# Interface mutations in a minibinder against an HxlR-type protein

The binder covers a largely helical surface of a bacterial HTH hxlR-type domain-containing protein, where hydrophobic side chains lie among charged ones. The binder itself is a helical miniprotein of 85 residues. All structures and binding changes described here are computed predictions, not measurements.

Target sequence: MGLPLRKNKVASPPPTCPLTECMSLLKGAWAPNVIWYLGAGPRRFGELRHDIPAISARVLSARLRELEARGVIDRQVLATSPPSVEYALTPLGHELLPAIRALVEVGAKLKKTAKTRRRAPSR

Starting binder sequence: SAEAARKLWSFALLVALLYQMVKGDPRATDRMARELQAVLDEGARRGLPAAETLRRQQRVIARFTADSPELQDEARLMARRFFGQ

In silico complex, binder last:
Amino acid sequence: MGLPLRKNKVASPPPTCPLTECMSLLKGAWAPNVIWYLGAGPRRFGELRHDIPAISARVLSARLRELEARGVIDRQVLATSPPSVEYALTPLGHELLPAIRALVEVGAKLKKTAKTRRRAPSR
Amino acid sequence: SAEAARKLWSFALLVALLYQMVKGDPRATDRMARELQAVLDEGARRGLPAAETLRRQQRVIARFTADSPELQDEARLMARRFFGQ
Repeated sequence: MGLPLRKNKVASPPPTCPLTECMSLLKGAWAPNVIWYLGAGPRRFGELRHDIPAISARVLSARLRELEARGVIDRQVLATSPPSVEYALTPLGHELLPAIRALVEVGAKLKKTAKTRRRAPSR
Repeated sequence: SAEAARKLWSFALLVALLYQMVKGDPRATDRMARELQAVLDEGARRGLPAAETLRRQQRVIARFTADSPELQDEARLMARRFFGQ
């Protein structure tokens, strides 16, 4: 039995995430939305729930743990009174934003085209 | 360079995500992502010019999107966005 593989907590040189692993991570319910809202700056758990009203606390907690484990976000305990916890994008997380932003833009475009196409054959 | 490698990776990720969104075929998307990853790995291993790795990625994309002219068009536009063509 070999020694356990030591996980490197220091950010790996970009790009560090195999495409299939990133795709799997982004397929998790609400994962792109979480990254999107964190693109504007750090957010507390409750703020993310407000940003994404449909997400359950259980699902959001699971997504945040997965994103942290993959080095996409950091969990920060701030020395405020009382102490607060924020989530923020890592440099790897920021690298995902261009793809997510373009996806949102193209998705809206393709939905608009499909809607127009459905209406056109009304005769 | 490291910047070029990041762009190639980001481009591949974007196209794979677009493919999944348009096609909704998880198995085909997984195959595409694996082929794009293989192109990235080979380019990095051999030190290929970024333009050559991109060309190889575009050949993979063209094969998977042969029946989707709209997606081919979007992938081409995204290549221009990332690489300045």

Each mutant is built on, and compared with, the baseline, meaning the best design up to that point.

## P26D

Binder P26, in helix 2, has no steady contact with the target. With aspartate in its place, predicted binding improves. D26 forms a salt bridge with target K27, while binder Q20 and R34 gain contacts with target K27 and T20, respectively. The new charge pair probably explains the gain, and P26D enters the baseline.

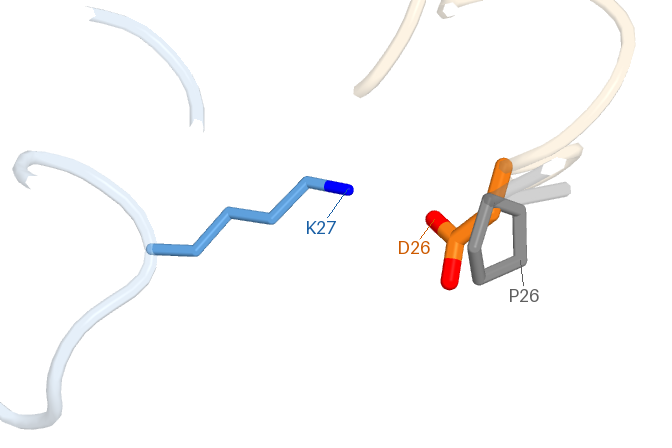
P26D beside target K27, with the old side chain in gray, the new one in orange and target residues in blue. Only one of the repeated predictions is pictured each time, with dashes for its possible hydrogen bonds; the discussion ignores those that don't recur across predictions.

## D30E+Q37S

In binder helix 2, D30 grazes target T20, while Q37 lies against target L19 and hydrogen-bonds to its backbone. D30E+Q37S renders the binder far less potent in predicted binding. E30 still grazes T20, but S37 loses the hydrogen bond and hardly reaches L19, and binder L40 loses its L19 contact. Serine's shortness is the likelier cause, although the two mutations are not separated.

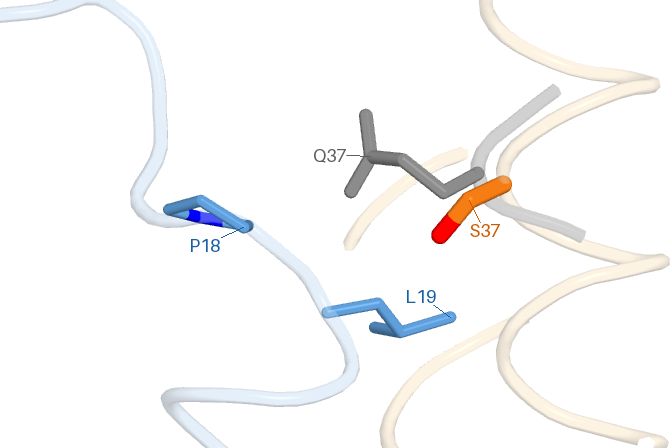
Q37S with target P18 and L19.

## L40F

Binder L40, in helix 2, rests against target L19. The L40F mutant is predicted to be a far looser binder than the baseline. Its placement on the target is too uncertain for contacts to be read, so crowding by the larger ring is only a possible explanation.

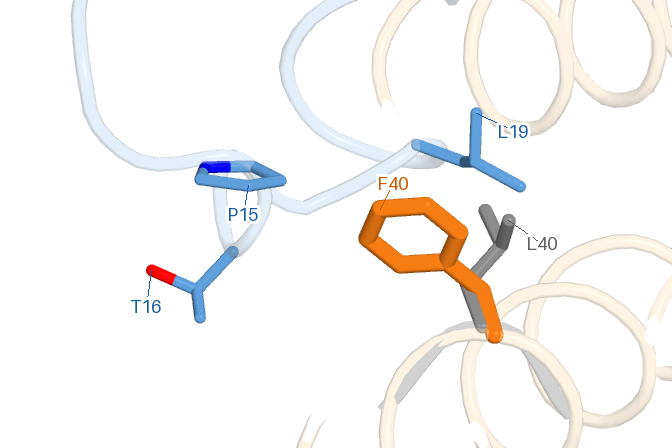
L40F with target P15, T16 and L19.

## L14G

Binder L14, in helix 1, contacts target A99, A102 and L103. In the prediction, L14G seems to help binding. G14 only brushes A99, but binder M78 and F82 now meet target A102, and binder R81 settles against target E105. Binder L18 loses target V106, and binder E74 loses its salt bridge to target K109. Removing bulk may let helix 4 seat more closely. L14G is carried forward.

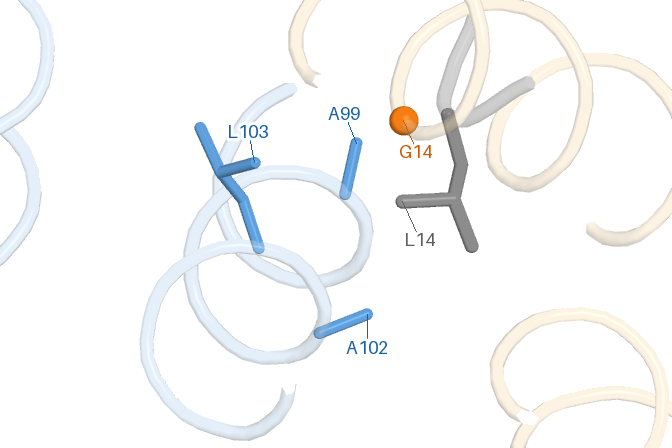
L14G with target A99, A102 and L103.

## M21Y

Binder M21, in helix 1, lightly touches target L103, G107 and L110. The M21Y mutant is predicted to bind about as strongly as the baseline. Y21 leans on L110 and binder L18 regains target V106, but these contacts bring no evident advantage, and methionine stays.

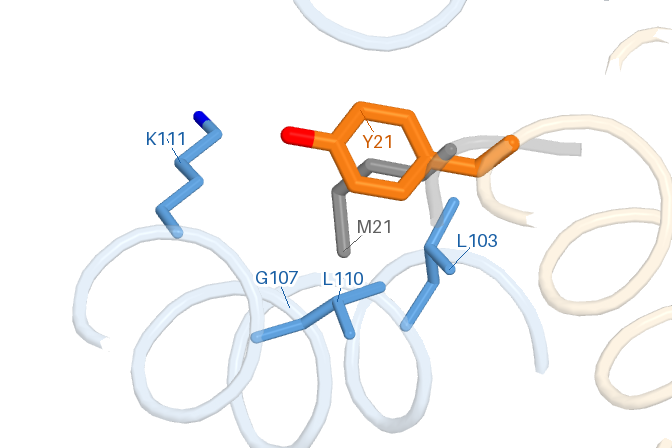
M21Y with target L103, G107, L110 and K111.

## A12M+D73N

Binder A12, in helix 1, contacts target L19, whereas D73, in helix 4, has no steady target partner. With A12M+D73N, predicted binding worsens. M12 still meets L19, but binder W9 and Q37 no longer pack against it, and N73 remains unengaged. Methionine plausibly displaces its neighbors, though a contribution from D73N cannot be excluded.

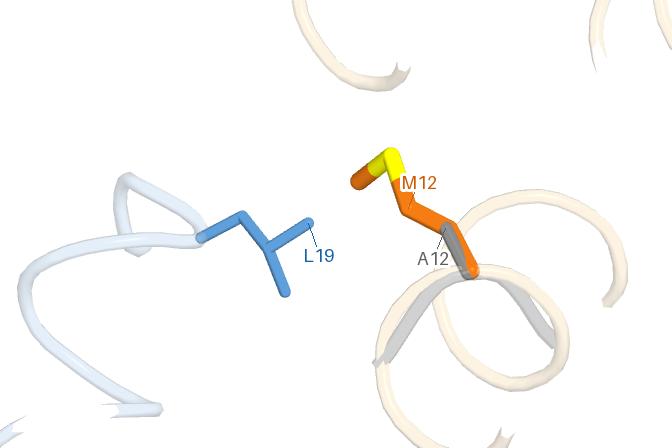
A12M with target L19.

## R81K

Binder R81, in helix 4, lies against target A102 and E105 and forms a salt bridge with the latter. R81K leaves predicted binding neither stronger nor weaker. Lysine gives up A102 but keeps the packing and salt bridge with E105, which suggests that either positive side chain serves. Arginine stays.

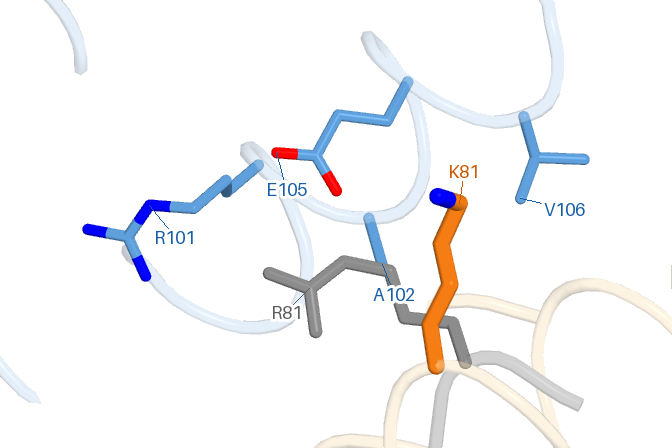
R81K with target R101, A102, E105 and V106.

## E70D

Binder E70, in helix 4, contacts R119 near the target's C-terminus. The E70D mutant is modelled as about as tight a binder as the baseline. D70 forms a salt bridge with target R117, perhaps merely trading one exposed, peripheral contact for another. The baseline is unchanged.

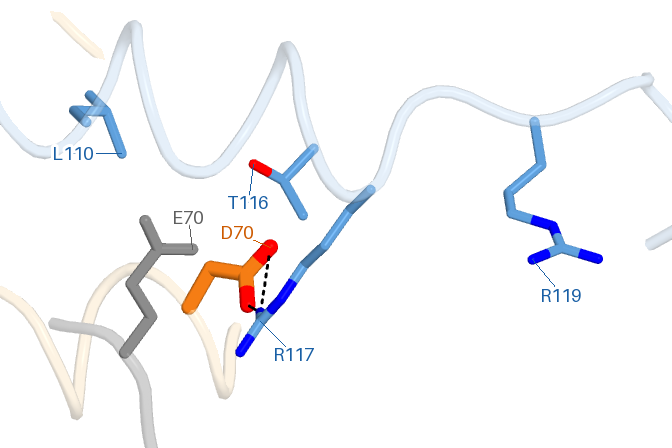
E70D with target L110, T116, R117 and R119.

## V22Y+E70D

Binder V22, in helix 1, skims target L110, and binder E70 contacts target R119. V22Y+E70D seems not to matter for predicted binding. Y22 touches L110 just as lightly, and D70 has no steady partner this time, suggesting that its bridge to target R117 is easily lost. Neither mutation is kept.

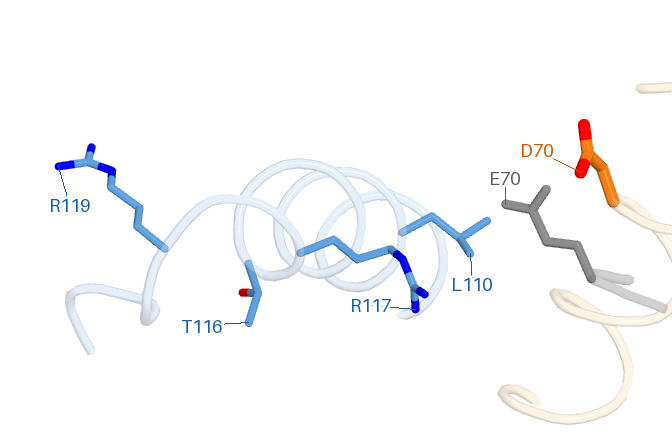
E70D in the double mutant, with target L110, T116, R117 and R119.

## G14A+E74G

Binder G14 only brushes target A99, while E74, in helix 4, lies against target V106 and L110. The G14A+E74G mutant is predicted to bind more strongly than the baseline. A14 packs against A99, and G74 retains only faint contact with V106 and L110. Binder L18 gains L110, and binder R81 shifts its packing from target E105 to R101 while keeping the salt bridge.

A methyl group may fill the space at position 14 without leucine's crowding, and removing glutamate may spare a hydrophobic patch an adjacent charge. Neither mutation can be credited alone, and both enter the baseline.

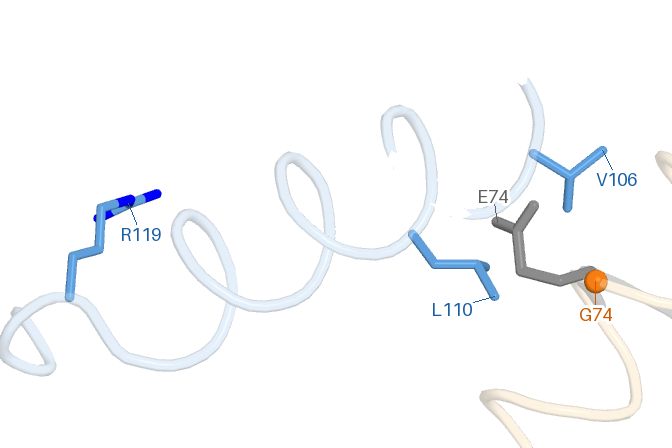
E74G with target V106, L110 and R119.

## Q37Y

Binder Q37 contacts target L19 and hydrogen-bonds to its backbone. With Q37Y, predicted binding worsens. The ring lies against target P18 and L19, but the hydrogen bond disappears. The added packing apparently does not make up for the lost amide.

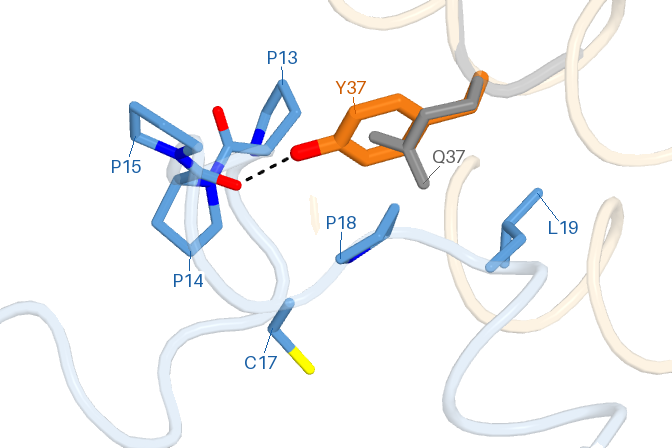
Q37Y with target P13, P14, P15, C17, P18 and L19.

## Q37W

Tryptophan now replaces the same binder glutamine, the partner of target L19. Q37W renders the binder less potent in predicted binding. W37 spreads across target C17, P18 and L19 without the backbone hydrogen bond, again suggesting that this bond matters more than contact area.

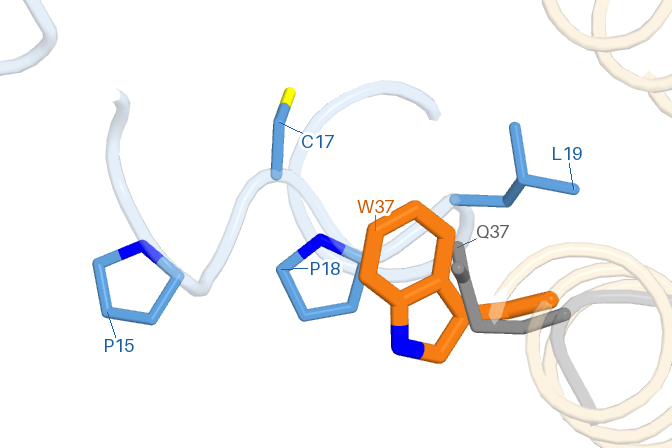
Q37W with target P15, C17, P18 and L19.

## A16Y+Q37F

Binder A16, in helix 1, sits against target M23, and binder Q37 holds target L19. The A16Y+Q37F mutant is computed to be a far looser binder than the baseline. Y16 contacts M23 and hydrogen-bonds to its backbone, while F37 touches L19 without a hydrogen bond. Binder A12 and L13 lose L19, and binder L17 loses M23. Together, the rings appear to disturb the seating of helix 1.

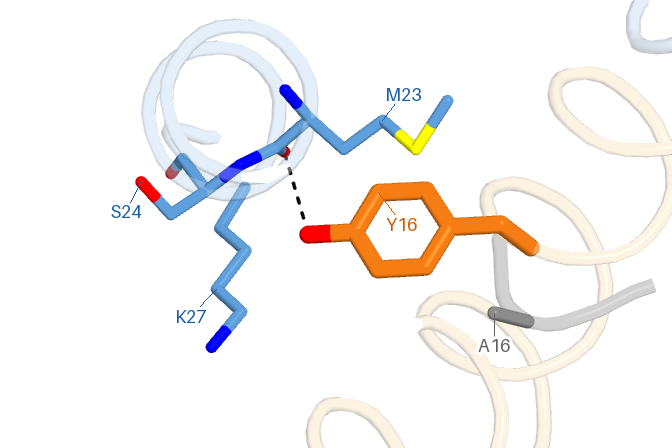
A16Y in the double mutant, with target M23, S24 and K27.

## R81I

Binder R81 now contacts target R101 and A102 and bridges to target E105, with its charge close to the like charge of R101. R81I seems to make little difference to predicted binding. I81 meets A102 and E105, and binder M78 gains target L103. Losing both an attraction and a repulsion may roughly cancel out. The baseline stands.

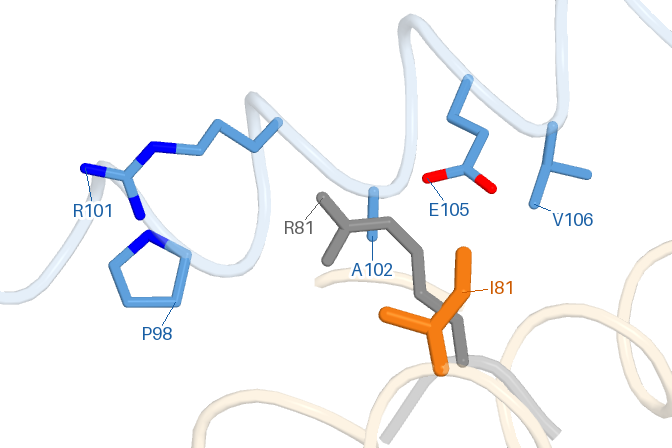
R81I with target P98, R101, A102, E105 and V106.

## L77D

Binder L77, in helix 4, rests on target V106 and K109. The L77D mutant is expected to bind about as strongly as the baseline. D77 keeps V106 and forms a salt bridge with K109, while binder R81 moves from target R101 toward E105 and V106. The charge pair may simply offset the lost hydrophobic surface. Leucine stays.

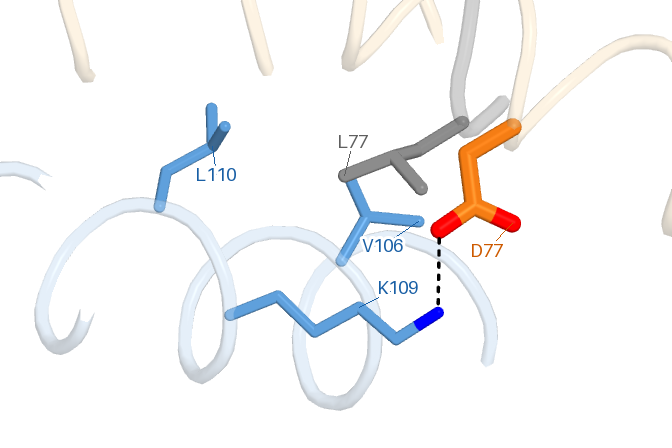
L77D with target V106, K109 and L110.

## W9F+R81Y

Binder W9, in helix 1, covers target L19, C22, E95 and L96, and binder R81 engages target R101, A102 and E105. With W9F+R81Y, predicted binding holds. F9 keeps only L19 and C22, and Y81 meets A102 and E105 without a salt bridge. Binder M78 gains target L103, while binder Q37 loses its packing on L19. The contacts do not clearly explain why the losses are tolerated. Neither mutation is kept.

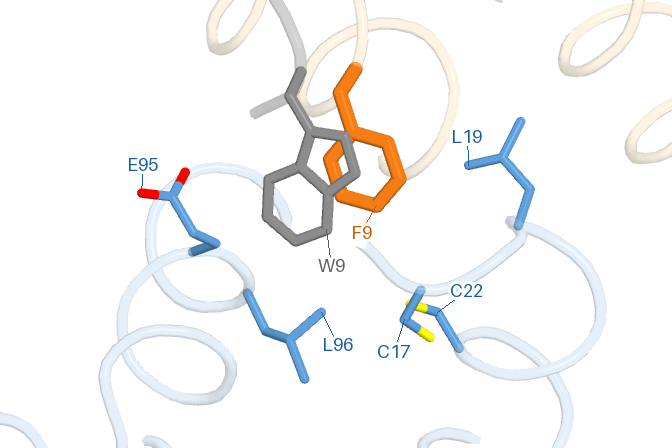
W9F with target C17, L19, C22, E95 and L96.

## A16Y

Binder A16, which sits against target M23, is now mutated alone. A16Y renders the binder less potent in predicted binding. Y16 again contacts M23 and bonds to its backbone, and binder A33 also reaches M23, but binder L17 shifts from M23 to target I100. Binder R81 also stops packing against target R101. Both Y16 mutants separate L17 from M23, which points to crowding, and the larger decline in the double mutant suggests that Q37F adds its own cost.

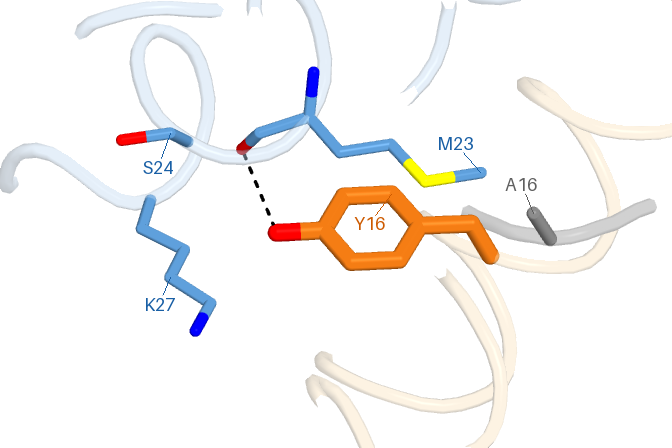
A16Y with target M23, S24 and K27.

## L14A+P26D+E74G

The best design overall differs from the start by L14A+P26D+E74G. Its predicted binding is far better than that of the starting binder, and its interface is modelled with confidence.

Final binder sequence: SAEAARKLWSFALAVALLYQMVKGDDRATDRMARELQAVLDEGARRGLPAAETLRRQQRVIARFTADSPELQDGARLMARRFFGQ

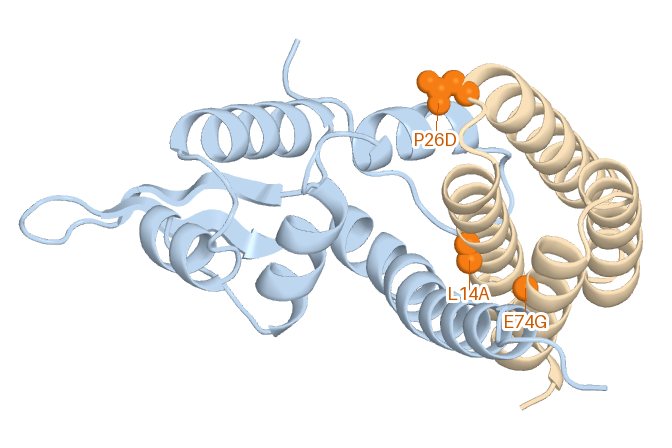
The final complex, with the target in pale blue, the binder in pale orange and side chains that differ from the start as orange spheres.

## What this target wants from a binder

The predictions favor a hydrophobic face on binder helix 1, where W9, L13, L17, L18 and M21 together cover target L19, C22, M23, L26, L96, A99, L103, V106 and L110. From helix 4, binder M78 and F82 add nonpolar packing around target A102. Between the large side chains, small ones are preferred: alanine at binder positions 12 and 16, and alanine or glycine at 14. Glycine at binder position 74 is favored together with A14, although its separate value is unknown.

The favored polar anchors come from helix 2: an aspartate at binder position 26 facing target K27, and a glutamine at 37 that reaches the backbone of target L19. Binder positions 21, 22, 70, 77 and 81 tolerate the substitutions tried, as does position 9 with phenylalanine alongside R81Y. New salt bridges to target K109 or R117 bring no predicted gain.

The predictions argue against replacing binder Q37, and against added bulk in the closely packed parts of the binder: leucine at 14, tyrosine at 16, probably methionine at 12 and, for reasons that remain uncertain, phenylalanine at 40.